User: The target is acylphosphatase: MEVAVQGERKAMLVRISGRVQGVSFRIWTREEAEQLGLSGWVRNEADGSVKALIAGSEAAVSKMLARLWQGPPGASVSGVVSESADPSQASNGFRITG

The starting minibinder is: MSREEILRFFPNLKRFYELLRAVEAGRGDPRILEDMAVIMDDMDTLAARVEREGSARTRRRFRRLRRRFRREYRRFRRLA

Folding the sequences together gives this model.
């Protein structure tokens, strides 16, 4: 009998640079993350960037990273930098924290 | 406000009024209040850019828009 298989969860801490604040980036990010079944959070940073934690299946995380390069209409993304993070840092759901 | 600046903000404007209507219809949950606060925060960020870079006409139009949204947000908080 196969051990109860739950897709391996991955988490990435992501920094998004560019013209990304004041352009509905955070609401858009939450909507995309929810569509993909991701948990985590997104916030504006004082330096003008947006930071996010995205957690879920490896496939969903990979898709989300690609979407972050696009952003919502009105954004101009110049960089997306990610690093591995602990999935336990993501609570249930996807929240805008700041 | 230039047309391009308005278009960049337009999804927030549309979403704000959709959320307001939902609260008036009795659907005021905490997520709606959070989203309206995020929209107000985005507007404040854009306002700083408009004050630095906008024409006198654009600055006046954006200030009127912000005053209207803040008034609606305060009314909205009372309803929710």
């Amino acid at each position: 009998m196969e051990v109860a298989v739950q897709g391996e969860r991955k988490a990435m801490l992501v920094r998004i640079s560019g013209r990304v604040q004041g352009v509905s980036f955070r609401i858009w990010t939450r909507e995309e993350a929810e569509q993909l079944g991701l948990s985590g959070w997104v916030r504006n940073e004082a330096d003008g960037s947006v930071k996010a934690l995205i957690a879920g299946s490896e496939a969903a995380v990979s898709k989300m990273l690609a979407r972050l390069w696009q952003g919502p209409p009105g954004a101009s993304v110049s960089g997306v930098v990610s690093e591995s993070a602990d999935p336990s840092q993501a609570s249930n759901g996807f929240r805008i924290t700041g | 406000m230039s047309r391009e600046e308005i278009l960049r903000f337009f999804p927030n404007l549309k979403r704000f009024y959709e959320l307001l209507r939902a609260v008036e219809a009795g659907r005021g949950d905490p997520r709606i209040l959070e989203d309206m606060a995020v929209i107000m925060d985005d507007m404040d960020t854009l306002a700083a850019r408009v004050e630095r870079e906008g024409s006198a006409r654009t600055r006046r139009r954006f200030r009127r828009l912000r005053r209207r949204f803040r008034r609606e947000y305060r009314r909205f908080r009372r309803l929710a």

Every structure and binding effect discussed here is computed, not measured.

Does binding survive the binder edits R31->M + D35->E intact?

Advisor: No, it is predicted to weaken. Binder R31 lies against target R30 and forms a salt bridge with target E34, whereas M31 only grazes target R95. E35 keeps the bridge to target R30 and adds contact with target I27, but binder R15 loses its bridge to target E31. The lost charge pairs may explain the decline, though the two edits cannot be separated. The starting design remains the current lead.

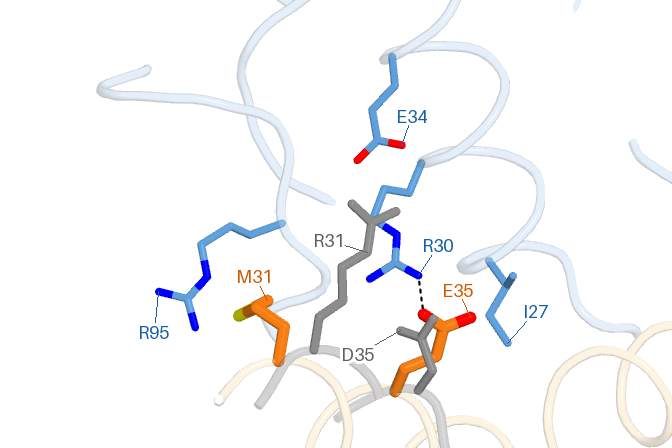
R31->M + D35->E, with old side chains in gray, new ones in orange, and target I27, R30, E34 and R95 in blue. Each close-up shows one of several predicted models, with close polar atoms joined by dashes; only those that persist from model to model count as bonds in the text.

User: Characterise the effect of D42->R + R49->Y on binding.

Advisor: Strongly unfavourable: predicted binding suffers badly. D42, on the binder's third helix, touches target G22, hydrogen-bonds to the target S24 backbone and pairs with target R26. Binder R49 rests against target R19. The mutant cannot be placed reliably, so its contacts are unknown, but an arginine at 42 would plausibly repel R26.

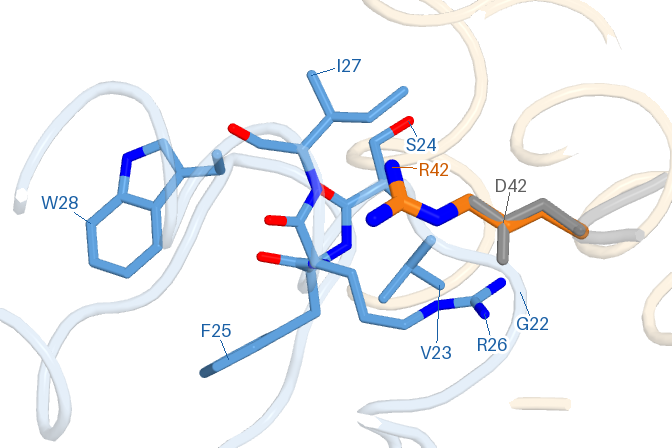
D42->R, with the mutant overlaid on the earlier pose, beside target residues G22 through W28.

User: Would D35->P + V38->A disrupt binding?

Advisor: Yes, severe disruption is predicted, and no dependable bound arrangement emerges. In the current lead, D35 pairs with target R30 while V38 sits against target I27 and I96. Proline removes the charge and may distort the third helix, and alanine offers less nonpolar surface. Either could be responsible.

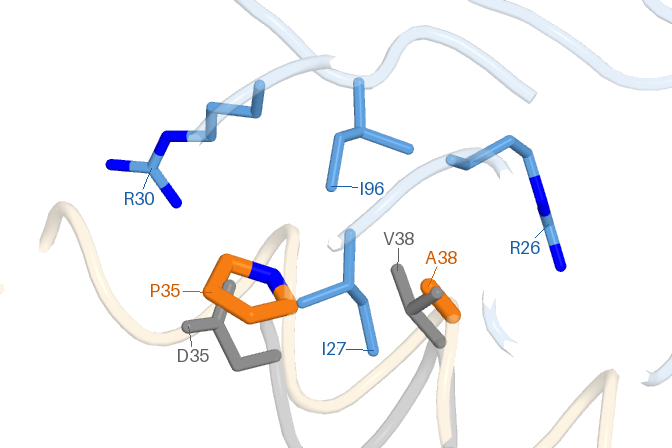
D35->P + V38->A near target R26, I27, R30 and I96.

User: Does binding survive V38->L + D42->F intact?

Advisor: No, modelled binding weakens sharply, and the binder's position becomes uncertain. Leucine keeps position 38 hydrophobic, but phenylalanine cannot reproduce the polar bonds from D42 to target S24 and R26. That loss seems the likelier cause, although this pair does not isolate it.

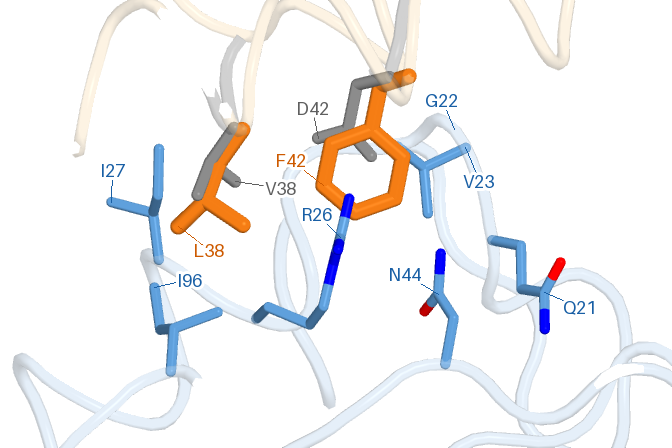
V38->L + D42->F superimposed on the earlier pose, with target residues including G22, R26, I27 and I96.

User: Characterise the effect of R15->A + E34->P.

Advisor: Unfavourable: computed binding suffers. R15, on the binder's second helix, touches target I27 and pairs with target E31, and alanine does neither. Binder position 34 has no stable target contact before or after, but proline may disturb its helix. That would fit nearby binder R31 losing its contacts with target R30 and E34.

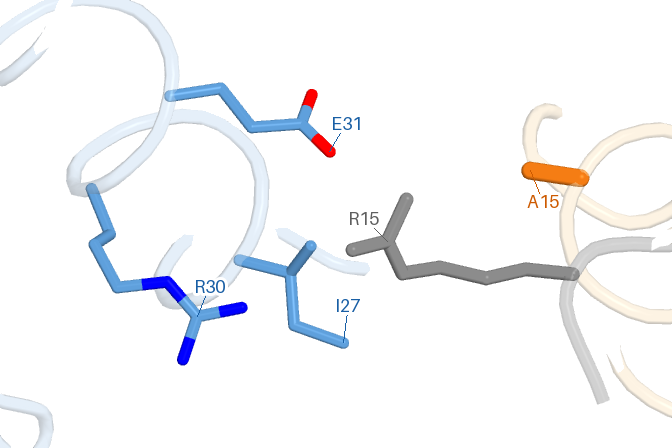
R15->A beside target I27, R30 and E31.

User: Would R8->V + D42->S disrupt binding?

Advisor: Yes, binding is expected to weaken. Valine removes the positive charge that binder R8 holds near target R19 and makes no lasting contact itself. S42 still touches target G22, but it trades the salt bridge with target R26 for a hydrogen bond and loses the bond to the target S24 backbone. Those losses probably outweigh any relief from repulsion.

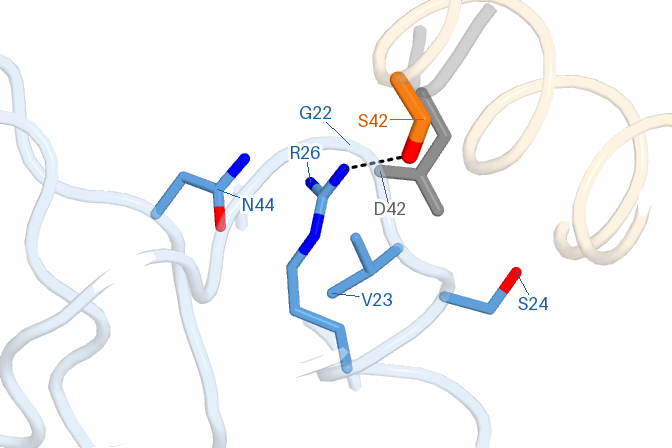
D42->S among target G22, V23, S24, R26 and N44.

User: Does binding survive N12->S intact?

Advisor: Yes, intact, with about the same predicted binding. In the loop between the binder's first two helices, serine hydrogen-bonds to target S24 as asparagine does, so one small polar residue appears to stand in for another. Binder T45 loses its contact with target G22. The edit is not kept, and the starting design is still the current lead.

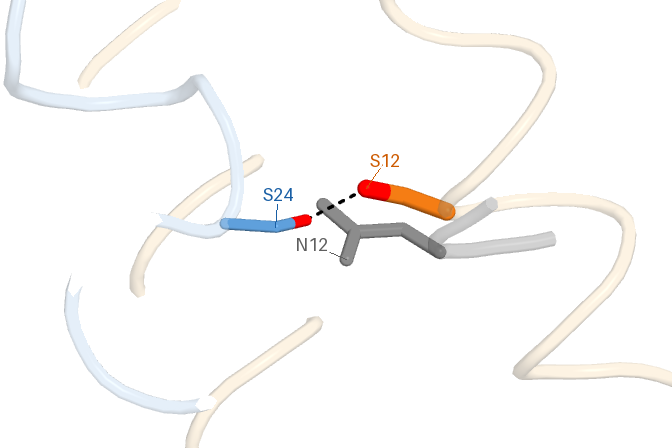
N12->S next to target S24.

User: Characterise the effect of D42->G.

Advisor: Strongly unfavourable: predicted binding falls steeply, with no trustworthy placement on the target. As a lone edit, this shows that D42 matters in its own right. Glycine has no side chain to reach target G22, S24 or R26, and its flexibility may also loosen the helix.

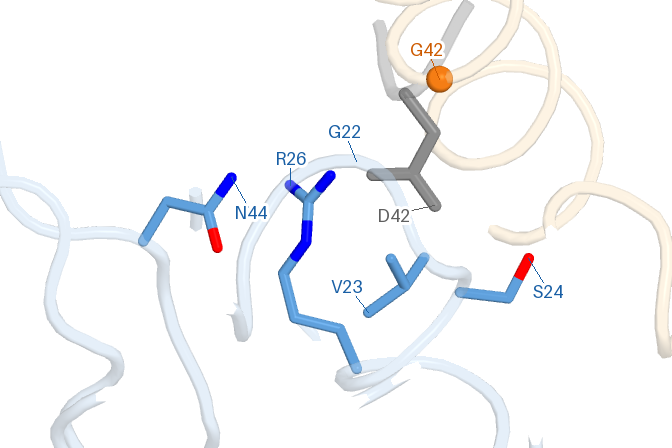
D42->G with target G22, V23, S24, R26 and N44.

User: Would R15->L + L46->V disrupt binding?

Advisor: No, it is predicted to enhance binding. L15 keeps the contact with target I27, giving up the salt bridge to target E31 but also removing a positive charge near target R30. On the third helix, V46 settles against target G22, which L46 only brushes. Binder P11 also gains contact with target G74, and binder D35 with target I27. Closer packing and less repulsion may both contribute. This mutant becomes the current lead.

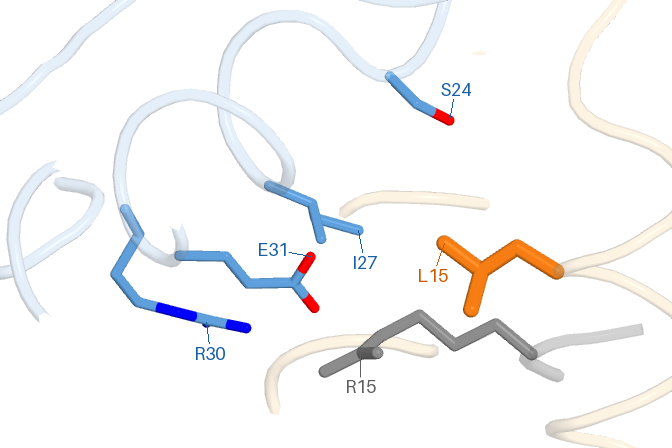
R15->L near target S24, I27, R30 and E31.

User: Does binding survive F10->R + D41->A intact?

Advisor: No, it weakens greatly in the prediction. Binder loop residue F10 lightly touches target G22, and binder D41 forms a salt bridge with target R26. Neither replacement holds a target contact. Binder P11 also comes away from target V23 and G74, and binder T45 from target Q21. The missing bridge, a disturbed loop, or both could be to blame.

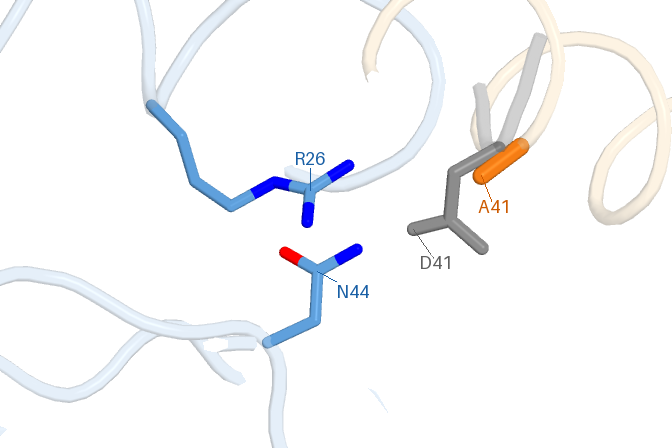
D41->A beside target R26 and N44.

User: Characterise the effect of V38->Y.

Advisor: Neutral: modelled binding is essentially unaltered. Tyrosine keeps valine's contacts with target I27 and I96, reaches target R26 and hydrogen-bonds to the I96 backbone. Meanwhile, binder D35 ends up near the similarly charged target E31, which may offset those gains. There appears to be room for a large ring here, but the current lead keeps valine.

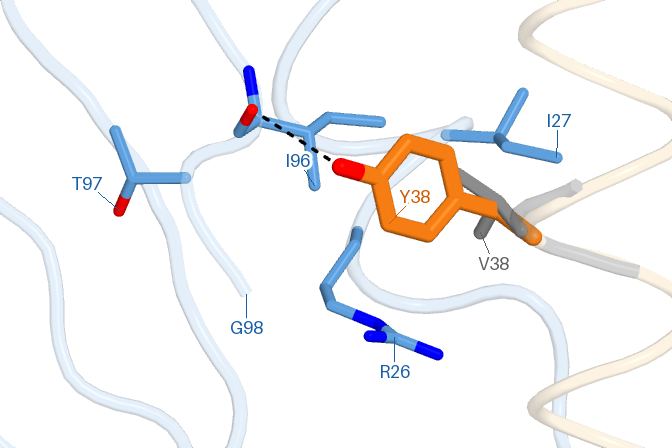
V38->Y with target R26, I27, I96, T97 and G98.

User: Would D35->F disrupt binding?

Advisor: Yes, predicted binding is heavily disrupted. Phenylalanine preserves the contact with target I27 but loses the salt bridge to target R30. A new hydrogen bond from binder N12 to the target S24 backbone does not compensate. This suggests that R30 needs a polar partner at binder position 35.

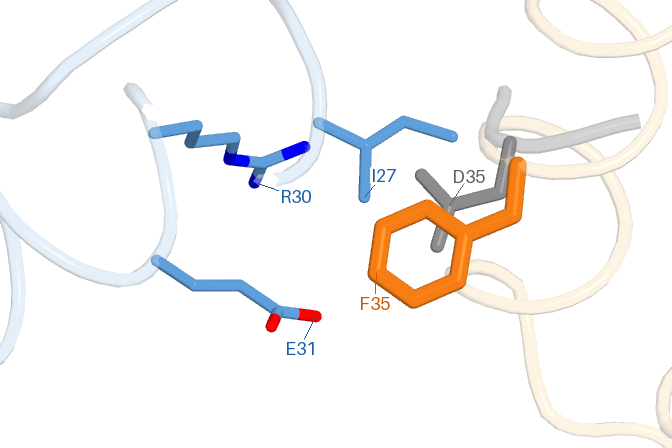
D35->F facing target I27, R30 and E31.

User: Does binding survive N12->S intact, now that the current lead carries L15 and V46?

Advisor: Yes, and it is predicted to improve. N12 touches and hydrogen-bonds to target S24, while S12 bonds to both its side chain and its backbone. The backbone bond is absent when the same edit is made in the starting design, so the intervening edits may position the loop to suit the shorter side chain. S12 joins the current lead.

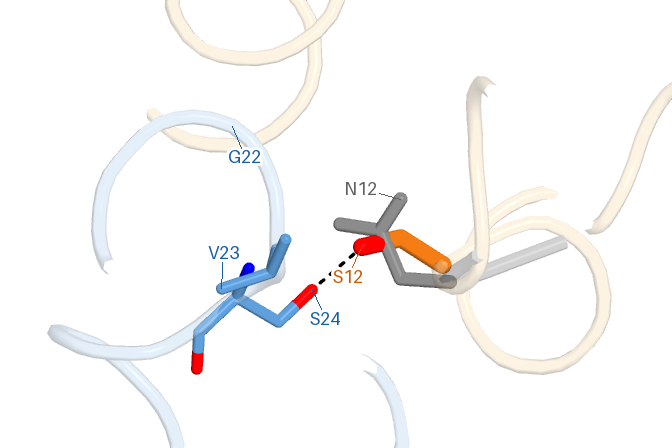
N12->S alongside target G22, V23 and S24.

User: Characterise the effect of V38->I + D42->S.

Advisor: Strongly unfavourable: computed binding drops a long way, and the complex is too uncertain to read contacts from. Isoleucine could in principle still cover target I27 and I96, but serine lacks the charge that D42 offers target R26. Given the other mutants at 42, that loss is the main suspect, though isoleucine may add to it.

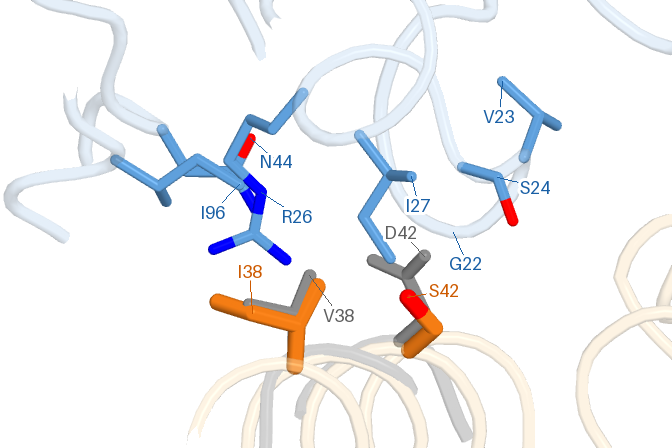
V38->I + D42->S near target residues including G22, S24, R26, I27 and I96.

User: Would D35->N + R49->A disrupt binding?

Advisor: No, binding is expected to strengthen. N35 stays against target I27 and replaces the salt bridge to target R30 with a hydrogen bond, so a neutral polar partner seems sufficient. A49 makes no persistent contact but removes a positive charge near target R19, which gains a hydrogen bond to the backbone of binder R8. Reduced repulsion is a plausible cause, but neither edit is tested alone. Both enter the current lead.

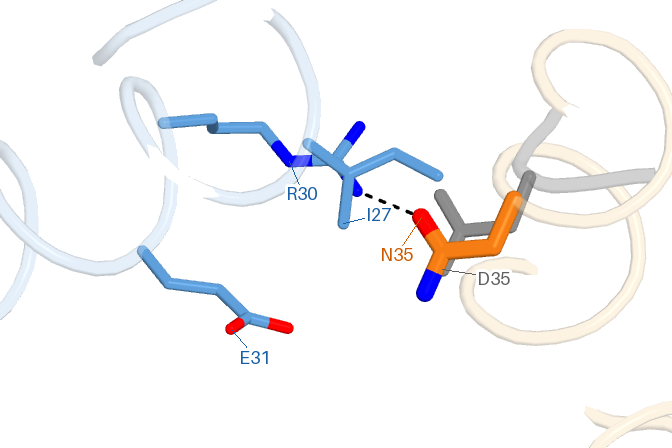
D35->N beside target I27, R30 and E31.

User: Does binding survive F9->R intact?

Advisor: No, predicted binding becomes much weaker. The backbone of F9, in the binder's first helix, hydrogen-bonds to target R19. With arginine, that bond and the one from binder R8 both disappear, although binder S12 gains a bond to the target G22 backbone. The added charge may repel R19, or the phenyl ring may be needed to hold this helix end in shape. The edit is dropped.

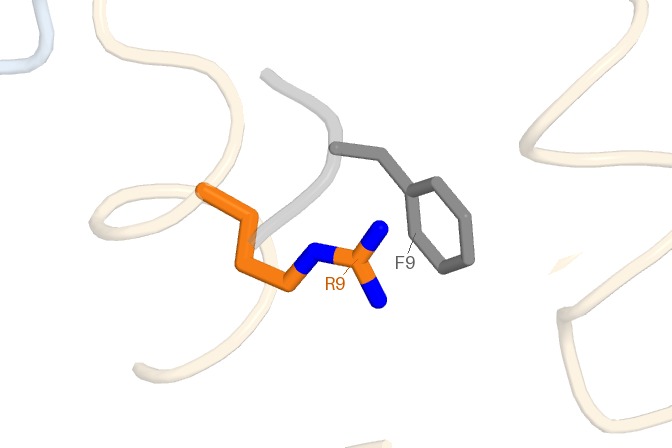
F9->R, with the earlier binder overlaid on the new pose and no target residue near enough to draw.

User: Which design is best overall?

Advisor: It is the one carrying N12->S + R15->L + D35->N + L46->V + R49->A. It is predicted to bind far better than the starting design, and its interface is modelled with confidence.

Its sequence is: MSREEILRFFPSLKLFYELLRAVEAGRGDPRILENMAVIMDDMDTVAAAVEREGSARTRRRFRRLRRRFRREYRRFRRLA

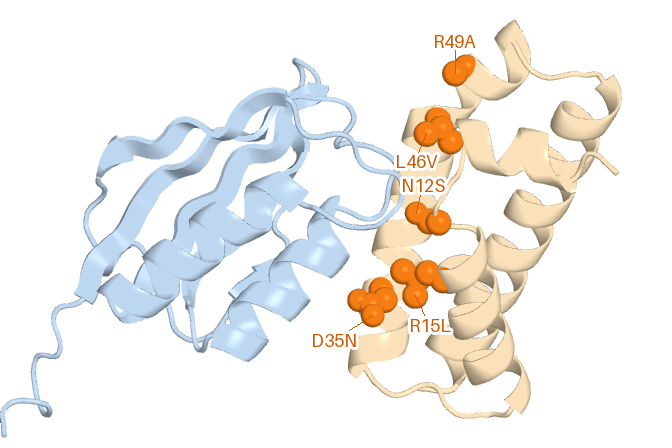
The whole final complex, with the target in pale blue, the binder in pale orange and the side chains that differ from the start as orange spheres.

User: What does this target want from a binder?

Advisor: The predictions favour acidic side chains at binder positions 41 and 42, facing target R26. The evidence is strongest for D42, which also engages the target loop at G22 and S24. Position 35 does well with a polar partner for target R30, such as asparagine or aspartate. In the best design, binder E34 also pairs with target R30, and binder R31 with target E34.

Hydrophobic binder residues L15, V38 and I39 gather around target I27, with position 38 also reaching target I96 and tolerating tyrosine. Compact side chains suit the target's loops: binder T45 and V46 against G22, binder P11 against V23 and G74, and binder S12 hydrogen-bonded to S24. Target R19 is met by the binder's backbone at positions 8 and 9, where F9 is worth keeping.

The predictions argue against replacing D42, putting a nonpolar ring at 35 or placing arginine at 9. More tentatively, because these edits come paired with others, they favour keeping proline out of the third helix and avoiding positive charge at binder positions 15 and 49, next to the target's own arginines.